# Designing a nanobody against HrsA

The target is the heat-responsive suppressor HrsA from Spirochaetota: MPVLCDFIGQDGFLLHPGFGDARSLFASMLPALGSKCRTEDHEKLLDGLLSREELSSTAIGHECAVPHIHSDLVSETGIVIAVLDRSLDFGEELPVRIVCLLAGPVGETNQHLQLLSRVCQFLYDDEFRARMIACTTVDELRDLVQKRDAR

The starting nanobody, numbered sequentially along its chain, is: QVQLVESGGGLVQAGGSLRLSCAVSGRTFSTYNMGWFRQAPGKEREFVATILWDGGETLYADSVKGRFTISRDTAKNMVFLQMNSLKIEDTALYYCAVDNPGVDDLFMLILKKDYWGQGTQVTVSS

Here is the predicted structure of the unmutated complex.
């Protein structure tokens, strides 16, 4: 299986980012994709992510959500992980503290399914989620995820 | 509400075949995406195959492509997994899964466990 951290850039771990709503949170996460998506395309990706959320929330329970977009505006698959300092309502009274955003090119469906399967395994682990929420620095969060992913 | 019952697992020698079935009850599922997943002891759950509700497009994990075939019978609310040329590494508990109706998003089938079966054991011996 692909190793999850191969798809998370150096800036792909966000601890306690500022946000007012899902739109502002996603907007703060997209720059962590770096060269995988041009800055001028961020608004289109953002619109796509939000349109997808409005159809049916990507909240998966356990205060986690996995927003995702499959677009030819993305040159290489990227994952951005944010841990929030308070709950964000992803609609329908679905509170979220951990957001794992995946953006990837069209045509990489099998890779995306394998990555999302691994994300699900991590986020459904109660102890691992508790450790993520307890992190106080970005380095701490990165090390936690890297060590779990190395197993 | 919705219930999923897998069947067809068992013990089989390497190179053999099995056909898994999944009966879906409680709701007509003409708008559901369906899939098969598996988990060996001590390993992560992995995607095996999926079939879309709106045209029957199928996707397979690389490890099973060419050996496994997913199909569905919408009139009987069933999904099937034909497994040929079985290998020892195919040994696992196999789960049937469906997503929520009305969302044509293949990825939520893996992410959100709205409706999963209890699993059927497949054991492949040398």
């Amino acid at each position: 299986m692909p190793v999850l951290c191969d798809f998370i850039g150096q800036d792909g771990f966000l601890l306690h980012p500022g946000f007012g709503d899902a739109r502002s949170l996603f907007a703060s996460m997209l720059p962590a994709l770096g060269s995988k998506c041009r800055t001028e395309d961020h608004e289109k990706l953002l619109d796509g992510l939000l349109s997808r959320e409005e159809l049916s929330s990507t909240a998966i329970g356990h205060e986690c959500a996995v927003p995702h977009i499959h677009s030819d505006l993305v040159s290489e698959t990227g994952i951005v992980i944010a841990v929030l300092d308070r709950s964000l309502d992803f609609g329908e009274e679905l509170p979220v503290r951990i957001v794992c955003l995946l953006a990837g090119p069209v045509g990489e469906t099998n890779q995306h399914l394998q990555l999302l399967s691994r994300v699900c395994q991590f986020l459904y682990d109660d102890e691992f989620r508790a450790r993520m929420i307890a992190c106080t620095t970005v380095d701490e969060l990165r090390d936690l995820v890297q060590k779990r992913d190395a197993r | 509400q919705v219930q999923l019952v897998e069947s067809g697992g068992g013990l089989v020698q390497a190179g053999g075949s099995l056909r898994l079935s999944c009966a879906v009850s409680g709701r007509t599922f003409s708008t559901y995406n369906m899939g098969w997943f598996r988990q060996a002891p001590g390993k992560e759950r992995e995607f095996v195959a999926t079939i879309l509700w709106d045209g029957g497009e199928t996707l397979y994990a690389d490890s099973v492509k060419g050996r496994f075939t997913i199909s569905r019978d919408t009139a009987k609310n069933m999904v099937f997994l034909q497994m040929n040329s079985l290998k020892i590494e195919d040994t696992a508990l196999y789960y049937c899964a469906v997503d929520n109706p009305g969302v044509d998003d293949l990825f939520m089938l893996i992410l959100k466990k709205d409706y999963w079966g209890q699993g059927t054991q497949v054991t492949v011996s040398s």

Every structure and every effect on binding described here is a computed prediction, and none has been measured.

1. What do I110L and K112M do to the nanobody's CDR3? Predicted binding is sharply reduced, and the starting design remains the incumbent. The binder's I110 lies against L113 and S117 on a target helix, while its K112 only grazes the target's A59 and Y124. The mutant cannot be placed with confidence, so it is unclear whether the altered branching at 110 or the lost charge at 112 matters more.

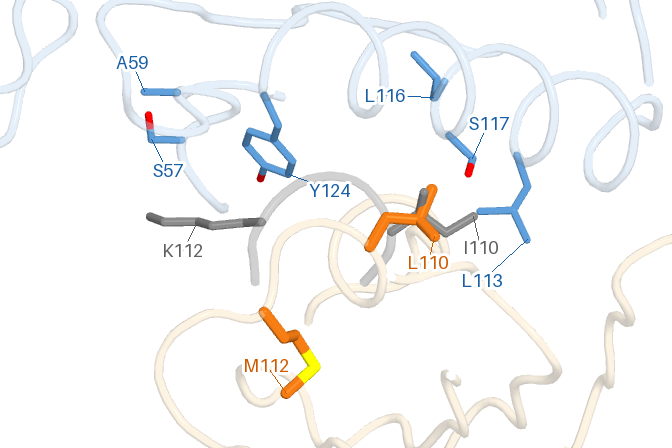
I110L and K112M near the target's A59, L113, S117 and Y124, with old side chains in gray, new ones in orange and target residues in blue. These views use one predicted model apiece and draw its polar contacts as dashes; the text goes by what most predictions agree on, which may be fewer bonds.

2. How does the binder fare with F29V, L59W and F107Y? Predicted binding is improved, making this mutant the incumbent. In CDR3, Y107 keeps the phenylalanine's contacts with the target's H68, T109, H112, L113 and L116, and also reaches H70. In CDR2, W59 covers the target's T109 and L113 as leucine did and extends to N110. Position 29 in CDR1 has no stable contact either way. Broader aromatic coverage may explain the gain, though no single mutation can take the credit.

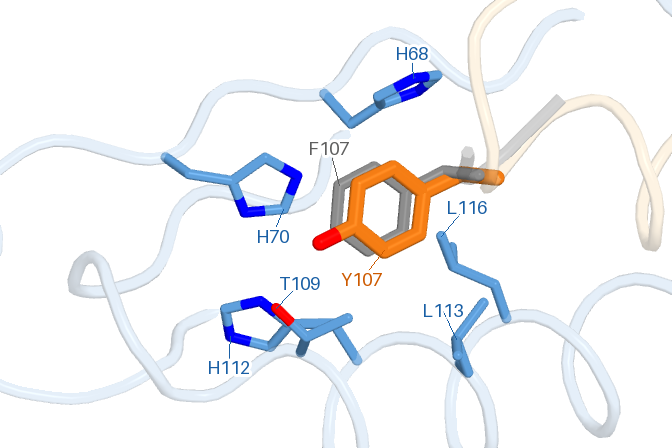
F107Y among the target's H68, H70, T109, H112, L113 and L116.

3. Can leucines stand in at two CDR3 positions, through D105L and Y107L? The mutant comes out far behind in the prediction, with no reliable pose. The incumbent's D105 forms a salt bridge with the target's R52 and a hydrogen bond to H68, and leucine can do neither. Leucine also lacks the flat ring that Y107 sets between the target's histidines and leucines. Either loss could be costly.

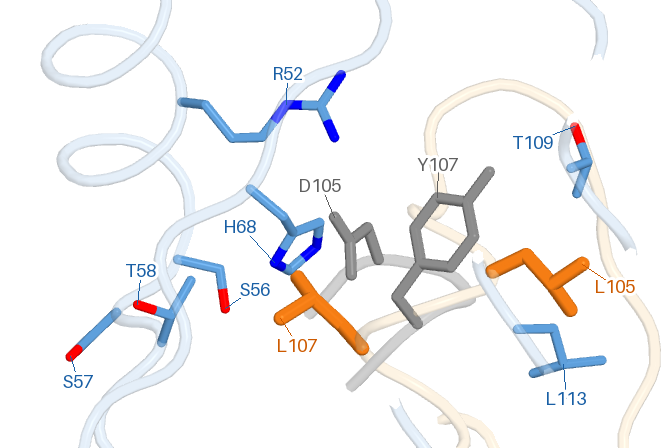
D105L and Y107L with the target's R52, H68, T109 and L113.

4. What about D105N, L106K and Y107L? Together they are predicted to be severely damaging, and no dependable complex emerges. Asparagine keeps the aspartate's shape but lacks the charge that complements the target's R52. Lysine puts a charge where the binder's L106 touches the target's greasy L113, and the ring at 107 is gone too. This mutant therefore cannot show whether asparagine alone would be tolerated.

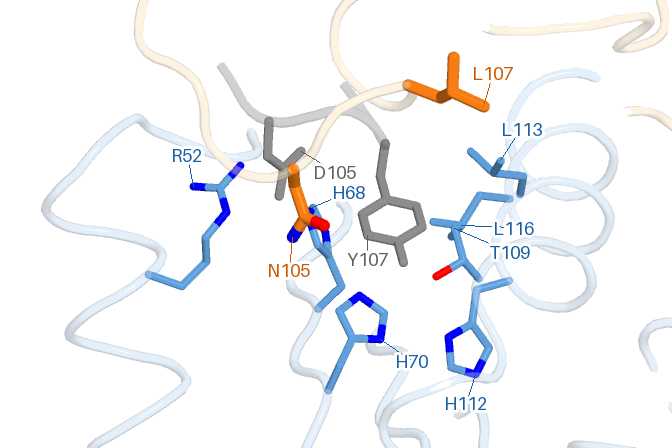
D105N and Y107L laid onto the earlier design's pose, near the target's R52, H68, H70 and L113.

5. What happens when D105G and L111V shorten two CDR3 side chains? Predicted binding drops steeply. In the incumbent, L111 nestles against the target's V66 and L116, with its backbone hydrogen-bonded to Y124. Valine may be too short for that patch, and glycine offers nothing to the target's R52 or H68. These are inferences from the old contacts, since the mutant's position is uncertain.

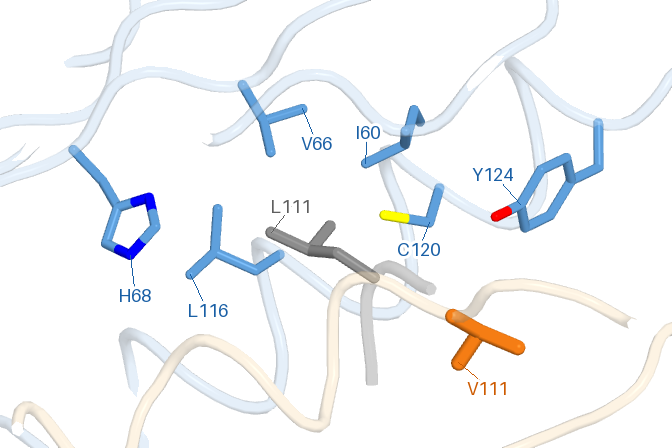
L111V beside the target's I60, V66, H68, L116, C120 and Y124.

6. How does the loop respond to L106G and I110L? The pair is predicted to be highly damaging and leaves no trustworthy pose. Both original residues rest on the target's L113, and I110 also meets L116 and S117. Glycine removes a hydrophobic contact and may loosen the loop. I110L has now appeared in two poor mutants, which casts suspicion on it, although it had company each time.

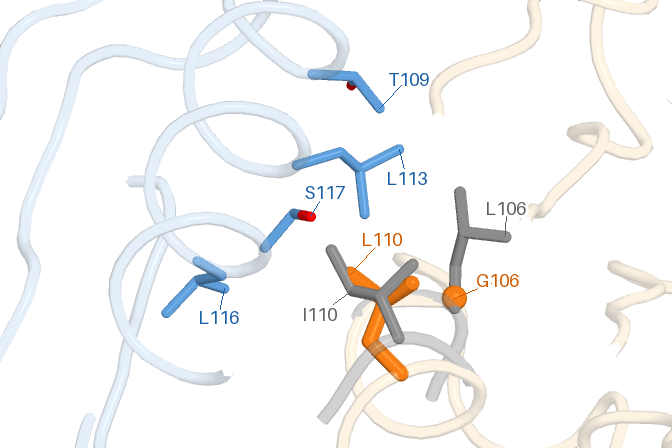
L106G and I110L next to the target's T109, L113, L116 and S117.

7. What comes of V103D with L106I? This mutant comes out ahead in the prediction and becomes the incumbent. The binder's V103 simply touched the target's S56, whereas D103 forms a salt bridge with the target's R52, which D105 already engages. I106 keeps the leucine's contact with the target's L113. A second carboxylate beside the arginine is the likeliest source of the gain, though it is not tested alone.

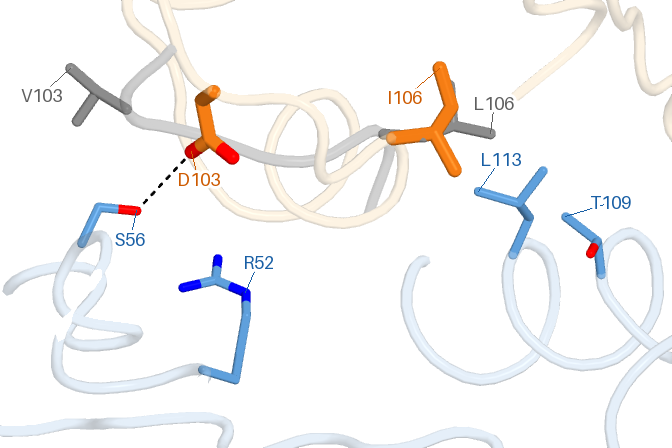
V103D and L106I with the target's R52, S56, T109 and L113.

8. Where do D103E and D105Y leave the binder? They leave it far behind the incumbent in the prediction. E103 keeps the negative charge but makes no lasting contact, and Y105 settles against the target's S56 instead of R52 and H68. The binder's D104 picks up a backbone hydrogen bond to the target's R52, but both salt bridges are gone. Having acidic residues nearby is apparently not enough, and their placement seems to matter.

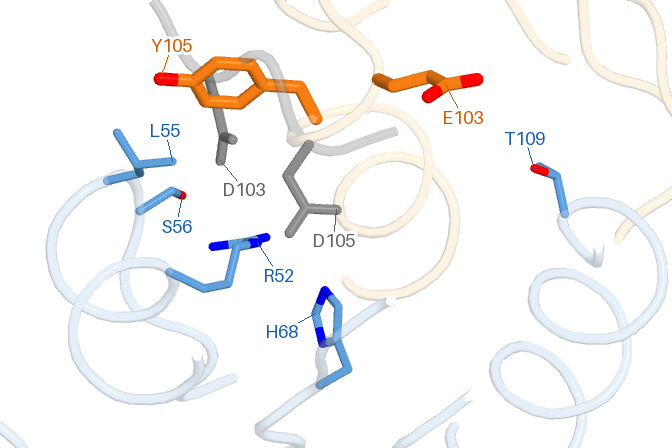
D103E and D105Y near the target's R52, L55, S56 and H68.

9. And if the same positions take D103R and D105S? Predicted binding is reduced. R103 brings a positive charge to a position that faced the target's R52, and ends up just brushing T109, while S105 holds no stable contact. The binder's D104 now leans on that arginine. Losing the salt bridges plausibly explains the decline, but the contacts do not say why it is milder than in the previous mutant.

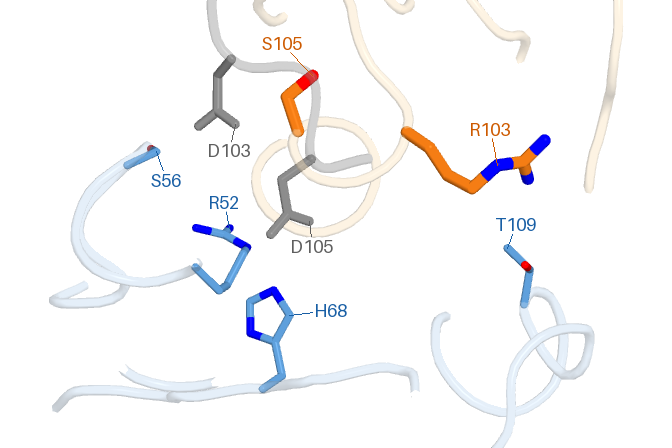
D103R and D105S around the target's R52, S56, H68 and T109.

10. What is the effect of Y107R plus I110P? Predicted binding is greatly reduced, and the mutant finds no convincing position on the target. Arginine puts a flexible, charged side chain where the tyrosine lies on the target's L113 and L116. Proline restricts the backbone and replaces the isoleucine that covers those same leucines. Either could disrupt this hydrophobic patch.

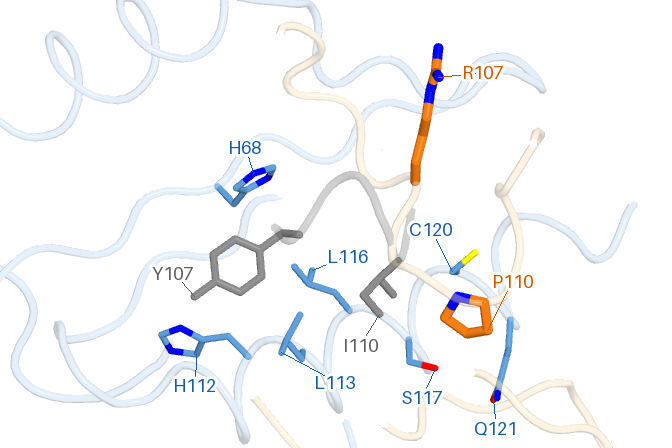
Y107R and I110P laid onto the earlier design's pose, beside the target's H68, H112, L113, L116 and S117.

11. How do P101S and I110V play out in CDR3? They are predicted to be advantageous, and both are carried forward. The binder's V110 retains isoleucine's contacts with the target's L113, L116 and S117, while position 101 makes no regular contact before or after. Y107 gains a hydrogen bond to the target's T109, although the binder's E44 leaves Q121 and its L111 loses the backbone bond to Y124. Valine, like isoleucine and unlike leucine or proline, branches at the beta carbon, which may suit this spot. Removing P101 could also let the loop settle differently.

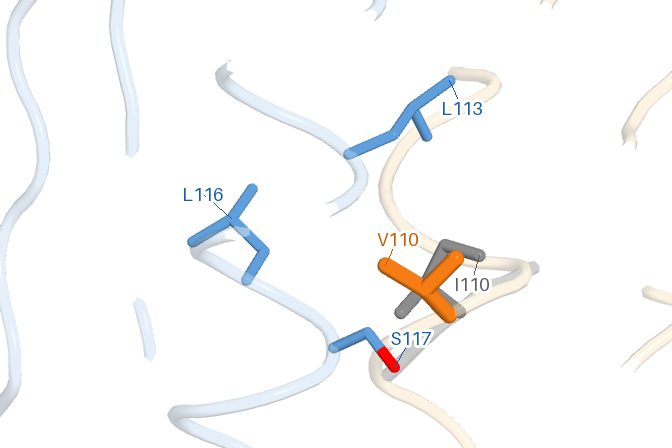
I110V against the target's L113, L116 and S117.

12. What follows from combining D105Y, I106V and Y107L? The mutant falls far behind in the prediction, without a credible pose. Trimming the binder's I106, which touches the target's L113, is the most conservative change. The others remove the carboxylate serving the target's R52 and H68 and the tyrosine now bonded to T109. Y107L has only appeared alongside a D105 mutation, so its own cost is unknown.

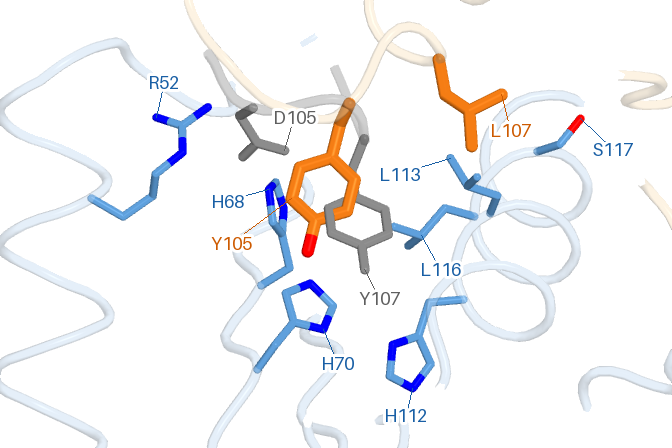
D105Y and Y107L laid onto the earlier design's pose, with the target's R52, H68, H70, L113 and L116.

13. What do two arginines, L52R in CDR2 and K112R in CDR3, bring? Predicted binding is improved, and this mutant takes over as the incumbent. The binder's position 52 has no persistent contact with either side chain. Its K112 skimmed the target's S57, A59 and Y124, whereas R112 sits near the like charge of the target's R52, normally an unfavorable arrangement. In the framework, E46 gains contact with the target's M1 and E44 loses a salt bridge to the target's R151. These contacts do not readily explain the gain.

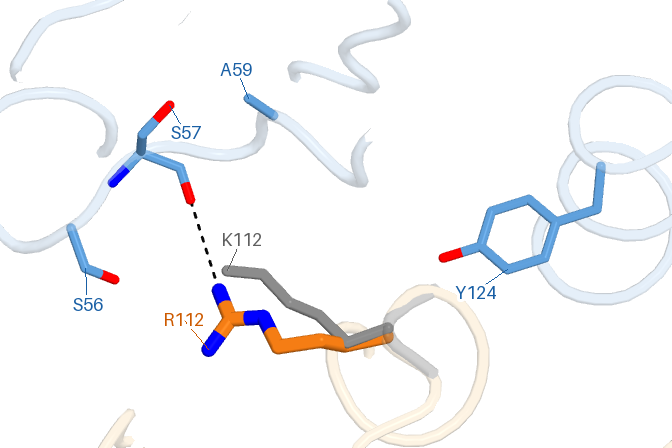
K112R near the target's S56, S57, A59 and Y124.

14. What if W59E and Y107I replace two aromatic residues? Predicted binding is reduced. The binder's E59 still touches the target's T109, N110 and L113, but offers less nonpolar surface than tryptophan. I107 keeps most of the tyrosine's neighbors while losing the target's T109, hydrogen bond included. The framework also slips, with E46 leaving the target's M1, and A61 and D62 leaving Q114. Touching similar residues does not seem to guarantee an equally good fit.

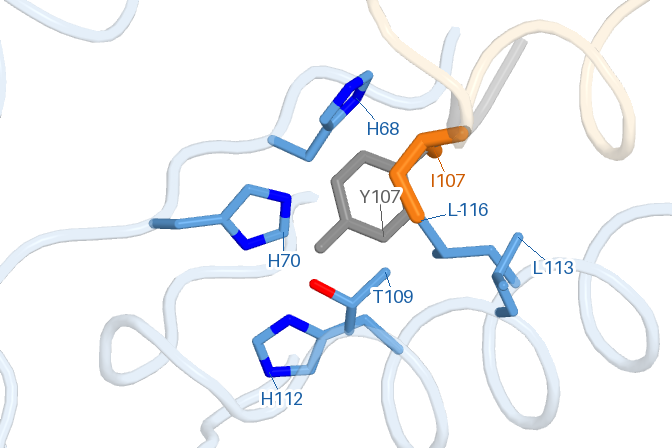
Y107I among the target's H68, H70, T109, H112, L113 and L116.

15. How does the design handle W59S and D105T? These small polar replacements are predicted to be very damaging. The binder's S59 hardly reaches the target's T109, N110 and L113. T105 merely grazes the target's R52, with neither the salt bridge nor the hydrogen bond to H68. Framework contacts with the target's M1 and Q114 vanish again. Weakening two separate parts of the interface at once may explain the size of the drop.

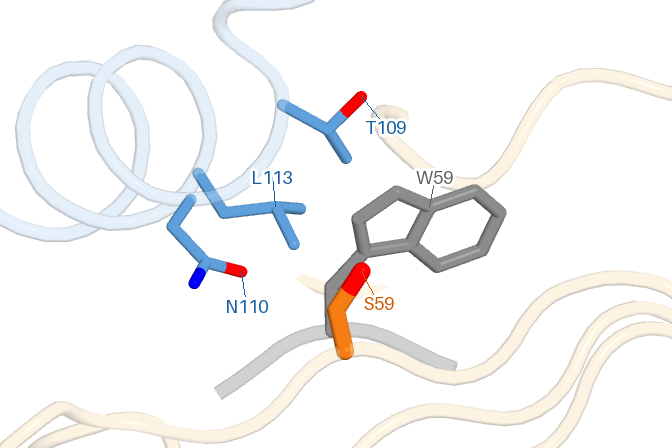
W59S beside the target's T109, N110 and L113.

16. What results from G55D in CDR2 and K113P in CDR3? The mutant comes out ahead in the prediction and replaces the incumbent. Neither new residue holds a contact, and the binder's P113 gives up the lysine's contact with the target's Y124. Nearby, however, the binder's L111 regains its backbone hydrogen bond to Y124 and now meets C120, while D62 packs against the target's Q114. Proline may steady the loop in a useful shape, but a contribution from G55D cannot be excluded.

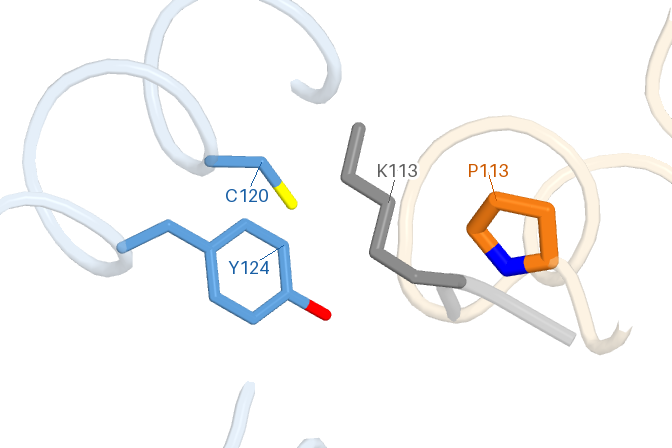
K113P near the target's C120 and Y124.

17. How do W59H and Y107S compare with the incumbent? They come out behind in the prediction. The binder's H59 keeps the target's T109 and L113 and hydrogen-bonds to N110, but S107 retains only H68 from the tyrosine's broad footprint. The binder's D103 and I106 gain packing against the target's S56 and L113 respectively, while A61 loses its packing on Q114 and D105 on H68. Serine's hydroxyl seems a poor substitute without the ring that carries it into place.

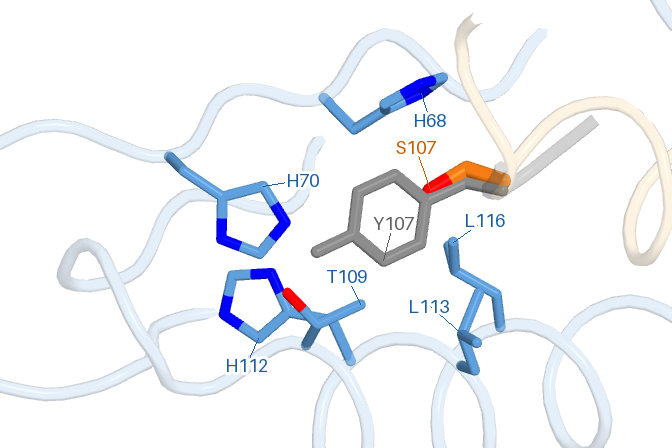
Y107S with the target's H68, H70, T109, H112, L113 and L116.

18. What happens when W59L and Y107F restore the starting residues? Predicted binding is strongly reduced, so the incumbent stays. The binder's L59 loses the target's N110, and F107 loses H68 and the hydrogen bond to T109. D103 gains packing on the target's S56, but the framework's E44 leaves Q121, and F47 and A61 leave Q114. This supports tryptophan and tyrosine as a pair, although the contacts do not explain why such modest changes cost more than those in mutants 14 and 17.

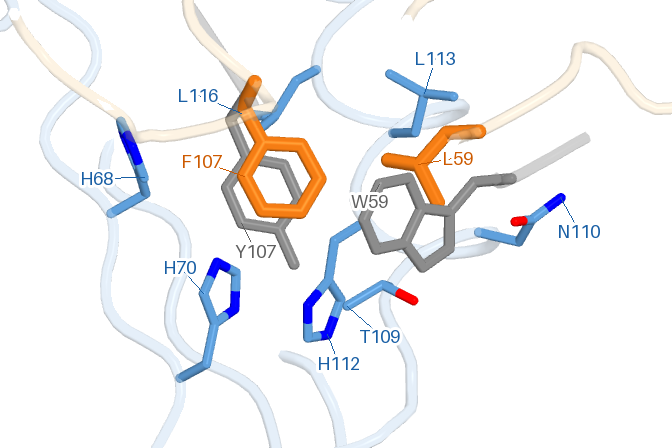
W59L and Y107F with the target's H68, H70, T109, N110 and L113.

The best design overall is mutant 16, which comes out far ahead of the start in the prediction and has a confidently modelled interface. It carries F29V, L52R, G55D, L59W, P101S, V103D, L106I, F107Y, I110V, K112R and K113P.

Its sequence is: QVQLVESGGGLVQAGGSLRLSCAVSGRTVSTYNMGWFRQAPGKEREFVATIRWDDGETWYADSVKGRFTISRDTAKNMVFLQMNSLKIEDTALYYCAVDNSGDDDIYMLVLRPDYWGQGTQVTVSS

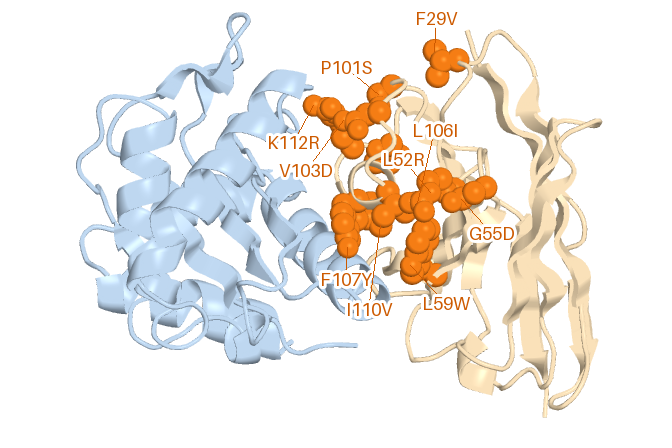
The final complex, with the target in pale blue, the binder in pale orange and side chains that differ from the start as orange spheres.

So what does HrsA want from a binder? The predictions favor short acidic side chains at binder positions 103 and 105. Both aspartates pair with the target's R52, with D103 also hydrogen-bonding to S56 and D105 to H68. Every mutant that replaces D105 falls behind, though always with other mutations present.

Along the target helix bearing L113 and L116, the predictions favor aromatic and hydrophobic cover. That means tyrosine at binder position 107, reaching the target's H68 and H70 and bonding to T109, and tryptophan at 59. It also means a beta-branched residue such as valine at 110, and leucine at 111 against the target's V66, L116 and C120.

Polar contacts complete the modelled interface. In the final design, the binder's R112 hydrogen-bonds to the backbone of the target's S57 and A59, and framework residues engage the target's N110, Q114, Q121 and R148. The predictions argue against removing or lengthening the two aspartates, shrinking the aromatic pair, putting leucine or proline at 110, or placing charges against the target's leucine patch.